User: The target is a bacterial DUF2188 domain-containing protein: MTNSYAPEVQCDHSGKWYGNALRFASESEAQKNVRDLASRWTLVHNTRVVPSEDPPNYRWDDTLGLVRITGGDDKHVAPDHTATL
The starting antibody Fv is: VH: DVQLQESGPSLVKPSQTLSLTCSVTGDSVIFYPSSWIRKFPGNRLEYMGYVFNPEDTAYNPSLKSRISITRDTSKNQYYLDLNSVTTEDTATYYCANPADTYWGQGTLVTVSA VL: DIVLTQSPATLSVTPGNSVSLSCRASQSVSKYLHWYQQKSHESPRLLIKYASTLESGIPSRFSGSGSGTDFTLSINSVETEDFGMYFCQQSYDNPVTFGGGTKLEIK

Here is the predicted structure of the unmutated complex.
């Protein structure tokens, strides 16, 4: 069941799609977010938006950009990962 | 406005691990790719790698067994760990987020016995 | 690794004149060629992305052209704040690589 939309990018010719923890309630918001990322990051080759079963955690505001959805991001945010070398 | 600041030791001995922190203000680190770039003496730039989430990293193959890039979203920080350094790792280290749009001021790390 | 060769290494120019900086790739990088400026004691600053797209906030006297292996950064009517180092970068393949730079200096 689709609960949200996730932005993804390709950064080379490997065919690999890279995702993050952002989950938007609408496809339109996810598209705005991934287009913004592509405008800022020179490694972006392709963009897409995929459906997700995760609950939404952010919305996209045309002026403010990313805005946290209250209560939505506590369960989505991937735990921090500190490398041990 | 996004601001980035590198921090860590300025002097590291050969064979040790170089560990740097990038502190980000203005945007959350979790949502944008986080990268490290270094500039060697003589103006040669090297893209070291990036992390987009904990499982999605891409490293320069020349560093692949020695490098780790990680992040802590609660502190809005991300980190570089470079193992087994030699004098050839002496460089100014920059963090950047989103990956190459906003750069920190850079921090010089000297590897010397 | 894709090698980017920038020329000339140093370019002396009187303010008000126009210049072109060259970047040549060892293999095609399509449009995935970008230009950065680094002034003394400053961080690199993105000028041109994807060969020809001007980054927001960059003066219109900067422009980029080319595709494949041959790329040019042009500065129309150089101003005193434009002096410094210029680097090209390819993002076509891993590893991402940079050119050796062109120093733009006052004549």
């Amino acid at each position: 069941m689709t609960n949200s939309y996730a932005p993804e990018v390709q950064c080379d010719h490997s065919g690999k799609w890279y995702g993050n923890a952002l989950r938007f309630a609408s496809e339109s918001e996810a598209q705005k977010n991934v287009r913004d990322l592509a405008s800022r990051w020179t490694l972006v080759h392709n963009t897409r938006v995929v459906p997700s079963e995760d609950p939404p955690n952010y919305r996209w505001d045309d002026t403010l950009g990313l805005v946290r959805i209250t209560g939505g991001d506590d369960k989505h945010v991937a735990p921090d990962h500190t490398a041990t070398l | 406005d996004v601001q980035l600041q590198e921090s860590g030791p300025s002097l590291v001995k050969p064979s040790q691990t170089l560990s740097l922190t990038c502190s980000v203000t203005g945007d959350s680190v979790i949502f944008y790719p986080s990268s490290w770039i270094r500039k060697f003496p003589g103006n040669r730039l090297e893209y070291m790698g990036y992390v987009f989430n904990p499982e999605d990293t891409a490293y320069n193959p020349s560093l692949k067994s020695r490098i780790s890039i990680t992040r802590d979203t609660s502190k809005n920080q991300y980190y570089l760990d470079l193992n087994s350094v030699t004098t050839e790792d002496t460089a100014t280290y920059y963090c950047a987020n989103p990956a190459d749009t906003y750069w920190g001021q850079g921090t010089l790390v000297t590897v010397s016995a | 690794d894709i090698v980017l060769t920038q020329s000339p290494a140093t370019l002396s120019v009187t303010p008000g004149n126009s210049v072109s900086l060259s970047c040549r790739a060892s293999q095609s990088v399509s449009k995935y060629l970008h230009w950065y400026q680094q002034k003394s004691h400053e961080s690199p600053r993105l000028l041109i992305k994807y060969a020809s797209t001007l980054e927001s906030g960059i003066p219109s006297r900067f422009s980029g052209s080319g595709s494949g292996t041959d790329f040019t950064l042009s500065i129309n009517s150089v101003e005193t704040e434009d002096f410094g180092m210029y680097f090209c970068q390819q993002s076509y393949d891993n590893p991402v690589t940079f050119g050796g730079g062109t120093k733009l200096e006052i004549k």
Where do they meet?

Reply: The heavy chain covers a hydrophobic patch around the target's Tyr18, Leu37 and Trp41, while the light chain meets His13 and Thr42 through His45. H: and L: mark antibody residues, numbered sequentially along each chain; target residues have no prefix. All structures and binding effects here come from calculation, not experiment.

User: Round one is H:A99N + L:Y92D. The alanine touches Trp41, the tyrosine His13. What happens?

Reply: Predicted affinity increases, making this the baseline. L:Asp92 adds a hydrogen bond to His13, while H:Asn99 only grazes Arg40 and Trp41. The new bond may help, though neither substitution is tested alone.

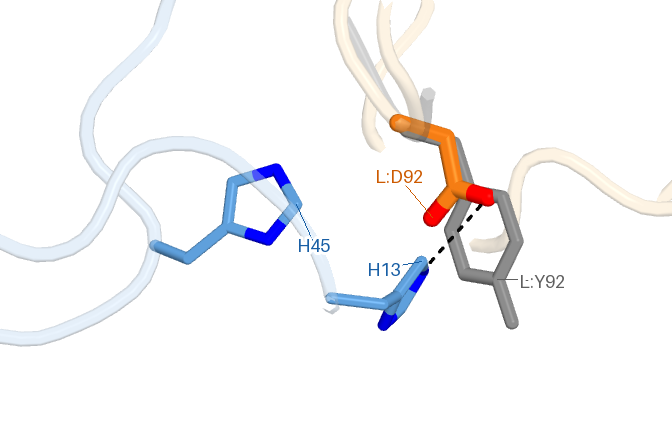
L:Y92D beside His13 and His45, with the old side chain gray, the new one orange and target residues blue. These views use one predicted model apiece and draw its polar contacts as dashes; the description keeps to bonds found in a majority of the models.

User: What about H:N53T + L:S91R? The asparagine brushes Gly19 and Asn20; the serine touches Leu43 and hydrogen-bonds with Thr42 and His45.

Reply: It underperforms badly in silico. H:Thr53 hardly reaches Gly19. L:Arg91 keeps the serine's partners, but H:Tyr50 loses Cys11, Tyr18 and Trp41, suggesting that arginine crowds the interface.

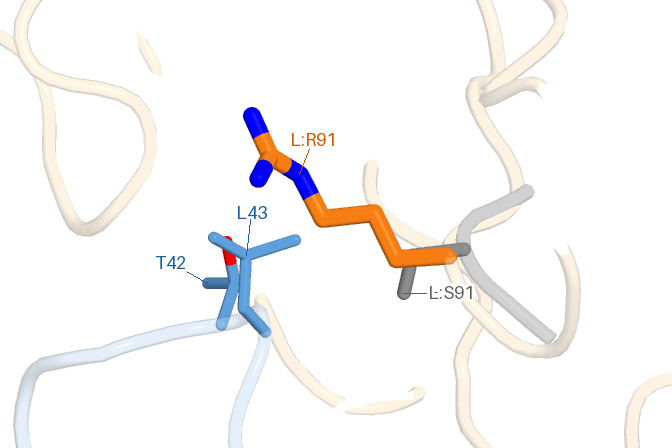
L:S91R near Thr42 and Leu43, with the old binder overlaid on the new pose.

User: And H:F31N + H:N53G? Besides that lightly engaged asparagine, it replaces a phenylalanine contacting Asn20, Leu22, Tyr58 and Leu66.

Reply: This pair is superior by the score and becomes the baseline. H:Asn31 retains only Leu66, but H:Gly53 forms a backbone-to-backbone hydrogen bond with Gly19. Glycine's flexibility plausibly lets the loop settle closer.

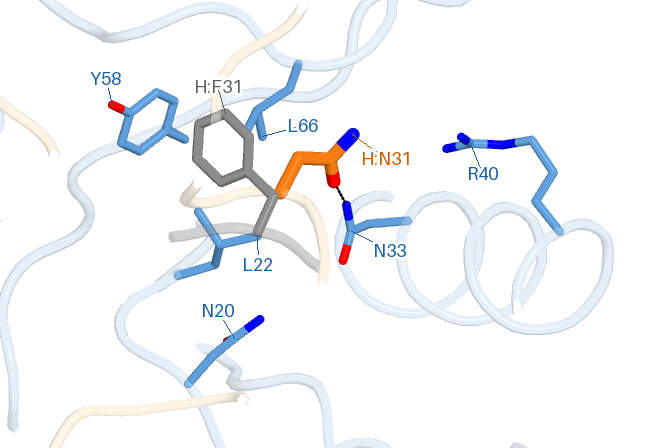
H:F31N with Asn20, Leu22, Tyr58 and Leu66.

User: Next is H:D56S + H:P98G. The aspartate salt-bridges Lys16 and lies against Tyr18 and Gly19; the proline skims Arg40 and Trp41.

Reply: Predicted affinity is essentially unchanged, so the baseline stays. H:Ser56 hydrogen-bonds to the Gly19 backbone, and the H:Gly98 backbone to Trp41. These may offset losing the salt bridge and the H:Gly53 bond.

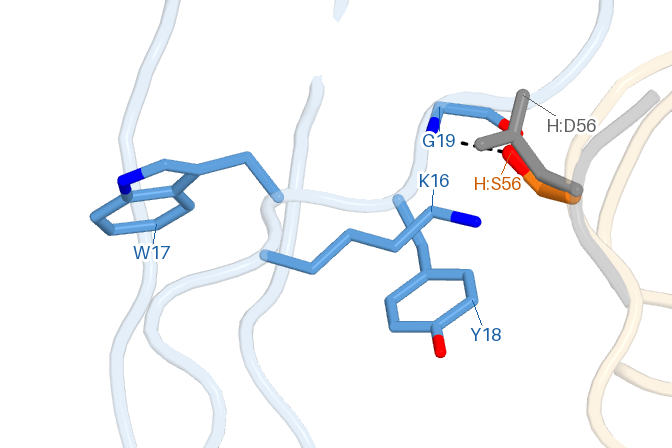
H:D56S with Lys16, Trp17, Tyr18 and Gly19.

User: How does H:Y50D + H:N99F fare? The tyrosine contacts Cys11, Tyr18, Trp41 and Leu43; in this baseline, the asparagine bonds to the Arg40 and Trp41 backbones.

Reply: Predicted affinity decreases sharply. H:Asp50 scarcely reaches Trp41 and Leu43, and H:Phe99 rests on Trp41 without those bonds. Putting a short, charged group in place of a ring on a hydrophobic surface is probably costly.

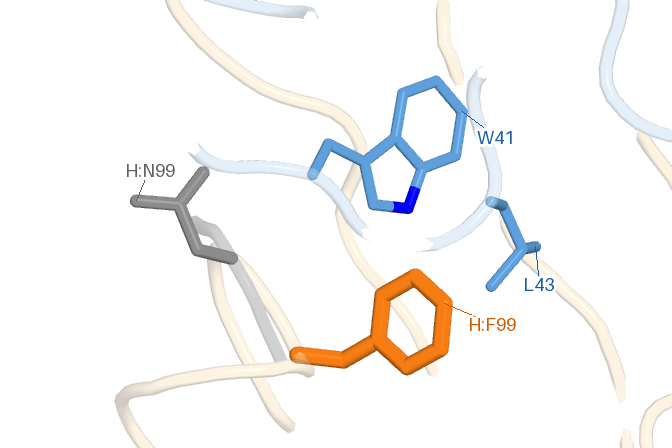
H:N99F near Trp41 and Leu43, with the old binder overlaid on the new pose.

User: Then comes H:Y32M + H:Y59R. The first tyrosine leans on Arg40; the second has no stable contact.

Reply: The score is about level, and the baseline stands. H:Met32 grazes Leu37 and Arg40, while H:Arg59 finds no partner. New bonds from H:Asp100 and H:Thr101 may balance losses at H:Tyr50 and H:Gly53.

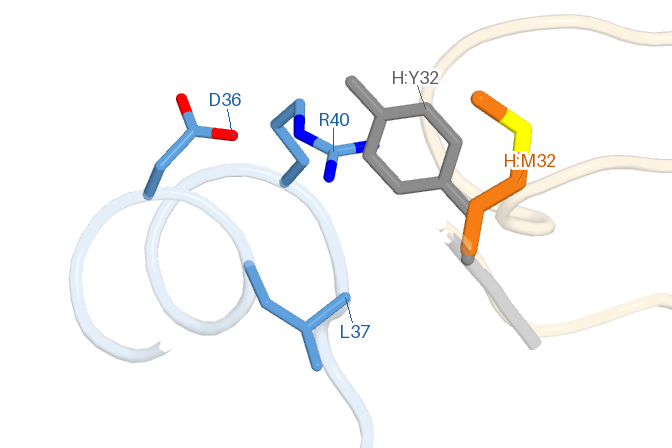
H:Y32M with Asp36, Leu37 and Arg40.

User: What of H:F52I + L:N94T? The phenylalanine nestles among Val9, Tyr18, Gly19, Asn20, Leu37 and Trp41; the asparagine just reaches Asp12.

Reply: The variant is inferior by the score. L:Thr94 hydrogen-bonds to Asp12, but H:Ile52 holds only Tyr18 and Trp41. A branched side chain seems unable to fill the ring's space.

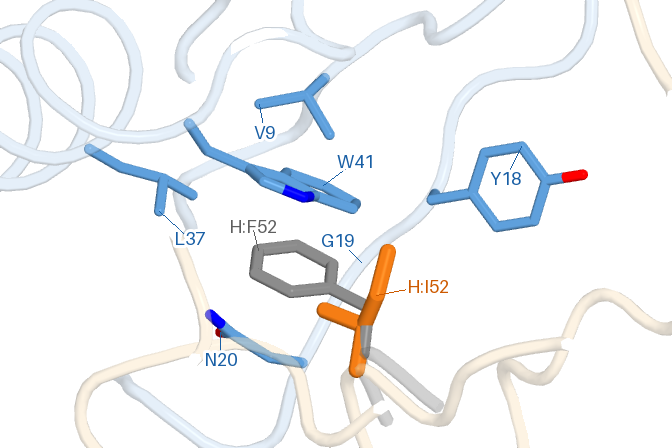
H:F52I with Val9, Tyr18, Leu37 and Trp41.

User: Consider H:P33G + H:P54D. The first proline rests on Trp41, and the second brushes Val77.

Reply: It underperforms the baseline in silico. H:Asp54 bonds to Gly19, but H:Gly33 loses Trp41 and the pose shifts, separating H:Ile30 from Leu22 and Tyr58. Removing two prolines may loosen the loops.

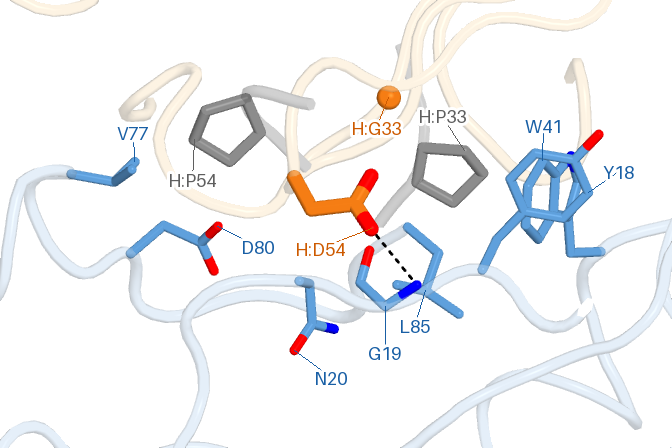
H:P54D and H:P33G with Gly19, Trp41 and Val77.

User: And H:I30R + H:Y59T? The isoleucine sits against Ala21, Leu22 and Tyr58, while the tyrosine has no lasting partner.

Reply: Predicted affinity decreases. H:Arg30 trades those contacts for a salt bridge with Asp74, and H:Thr59 stays unengaged. The ion pair apparently cannot repay the lost hydrophobic packing.

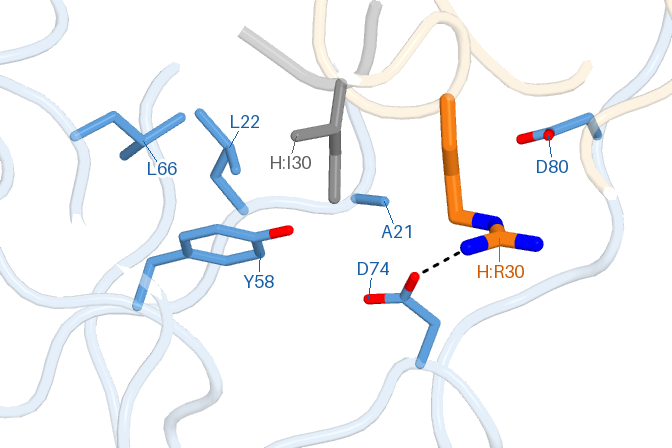
H:I30R with Ala21, Leu22, Tyr58 and Asp74.

User: What does H:F52M + L:N94R do? Again, these replace the ring between Val9 and Trp41 and the asparagine grazing Asp12.

Reply: By the score, it is inferior. L:Arg94 salt-bridges Asp12 and hydrogen-bonds to Tyr18, but H:Met52 misses Leu37 and the H:Gly53 bond disappears. Flexible methionine may fit less snugly than a flat ring.

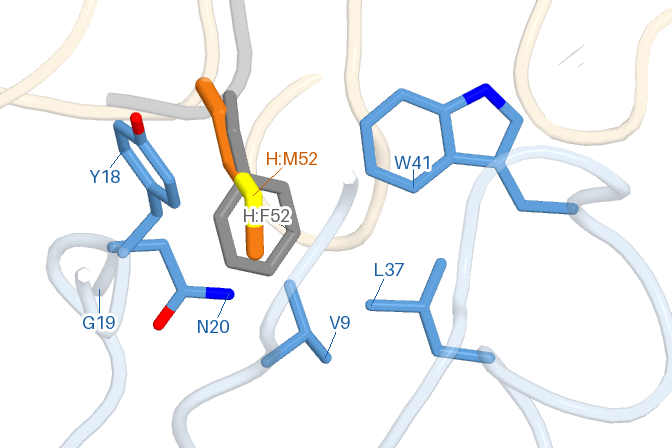
H:F52M with Val9, Tyr18, Leu37 and Trp41.

User: Now H:F52A + L:D93Y, changing that same ring and an aspartate that bonds to the His13 backbone near the like-charged Asp12.

Reply: Predicted affinity decreases steeply. H:Ala52 barely meets Gly19 and Asn20, probably leaving a cavity. L:Tyr93 touches His13 without the bond, and the Lys16 salt bridge also goes.

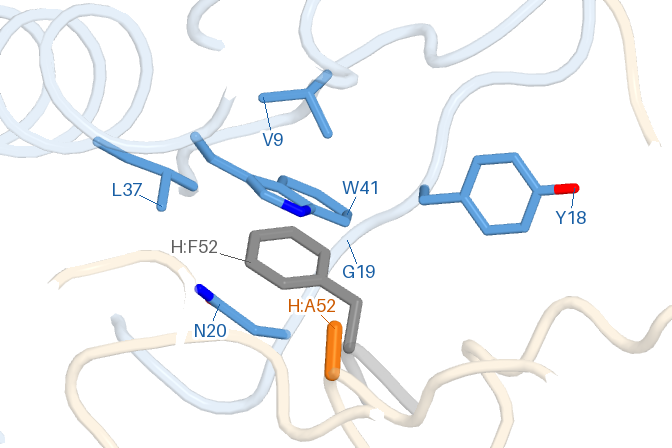
H:F52A with Gly19, Asn20, Leu37 and Trp41.

User: How about H:D56G + L:D93N? One aspartate pairs with Lys16 alongside Tyr18 and Gly19; the other holds His13.

Reply: This underperforms in silico. Both replacements make only faint contact, and the pose shifts. Unlike the earlier serine, H:Gly56 offers no replacement bond, which may outweigh any relief from repulsion at Asp12.

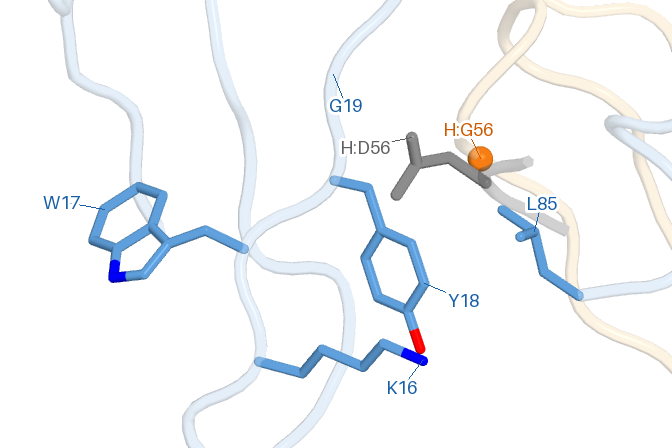
H:D56G with Lys16, Tyr18 and Gly19.

User: Take H:N31F + L:D92G. The asparagine touches Leu66; the aspartate bonds to His13 and, through its backbone, to His45.

Reply: The result is inferior by the score. H:Phe31 regains its original contacts, while L:Gly92 keeps just a backbone bond to His13. This fits a useful role for L:Asp92, although the restored ring could also be responsible.

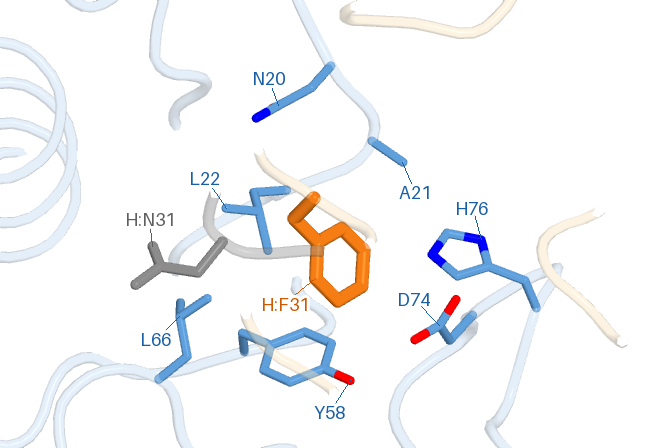
H:N31F with Asn20, Leu22, Tyr58 and Leu66.

User: What about H:F52Y + L:S91R, replacing the ring between Val9 and Trp41 and the serine beside Thr42, Leu43 and His45?

Reply: In silico, it underperforms by a wide margin. H:Tyr52 preserves the packing and adds a hydrogen bond to Asn20, and L:Arg91 keeps the serine's partners, so the contacts explain little. Both variants carrying L:Arg91 fall heavily, which casts suspicion on its bulk or charge.

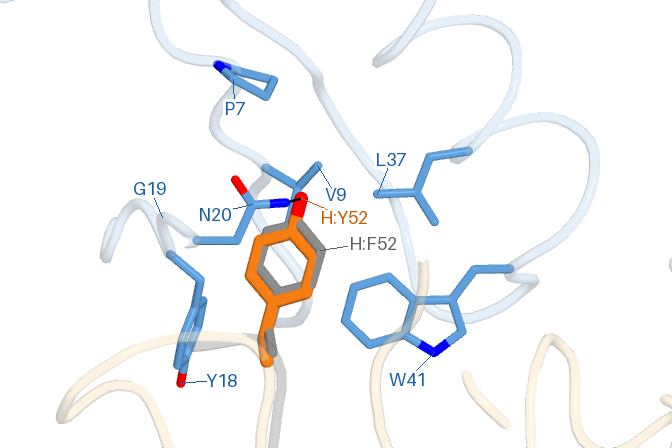
H:F52Y with Val9, Asn20, Leu37 and Trp41.

User: And H:Y50F + L:Y32W? The heavy-chain tyrosine contacts Cys11, Tyr18, Trp41 and Leu43, and the light-chain one His45.

Reply: It outperforms the baseline in silico and replaces it. H:Phe50 keeps the same neighbors, while L:Trp32 covers Val44 as well as His45. Shedding a hydroxyl on a hydrophobic surface and enlarging the other ring could both contribute.

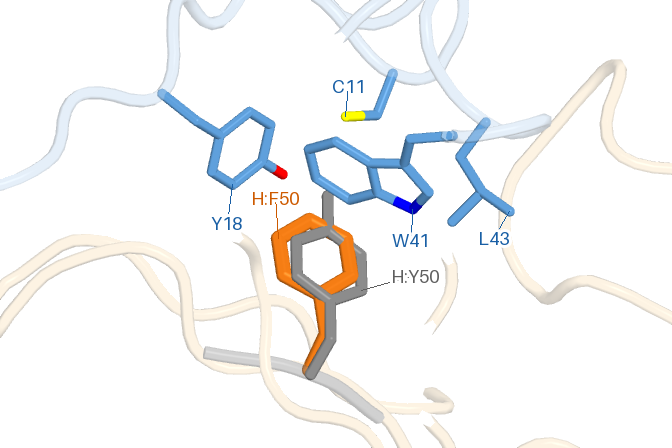
H:Y50F with Cys11, Tyr18, Trp41 and Leu43.

User: Which design is best overall?

Reply: That last one, carrying H:F31N + H:Y50F + H:N53G + H:A99N + L:Y32W + L:Y92D. It is far superior to the start by the score, with a confidently predicted interface: VH: DVQLQESGPSLVKPSQTLSLTCSVTGDSVINYPSSWIRKFPGNRLEYMGFVFGPEDTAYNPSLKSRISITRDTSKNQYYLDLNSVTTEDTATYYCANPNDTYWGQGTLVTVSA VL: DIVLTQSPATLSVTPGNSVSLSCRASQSVSKWLHWYQQKSHESPRLLIKYASTLESGIPSRFSGSGSGTDFTLSINSVETEDFGMYFCQQSDDNPVTFGGGTKLEIK

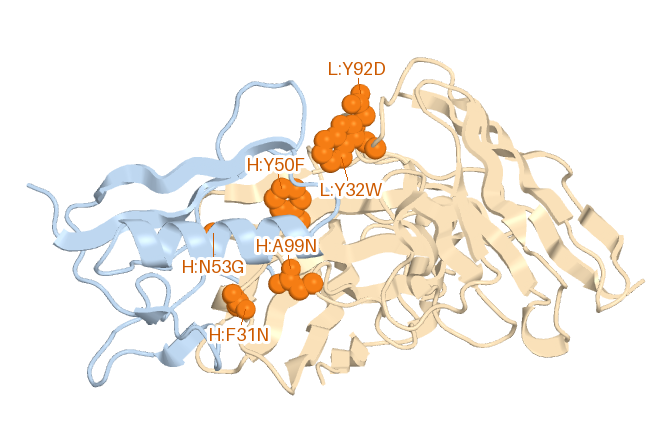
The final complex, with the target pale blue, the binder pale orange and side chains that differ from the start as orange spheres.

User: What does this target want from a binder?

Reply: Substitutions come in pairs, so individual roles are inferred. The predictions favor phenylalanines at H:50 and H:52 against the Tyr18 and Trp41 patch, flanked by hydrophobic H:Ile30 on Leu22 and H:Pro33 on Trp41. They also favor flexible H:Gly53 beside Gly19, and a hydrogen-bonding side chain at H:56. On the light chain, they favor a broad ring at L:32 over Val44 and His45, small L:Ser91 by Thr42, and aspartates at L:92 and L:93 against His13.

They argue against arginine at L:91, aspartate at H:50, nonaromatic residues at H:52, removing the H:33 and H:54 prolines together, and trading hydrophobic packing for peripheral salt bridges.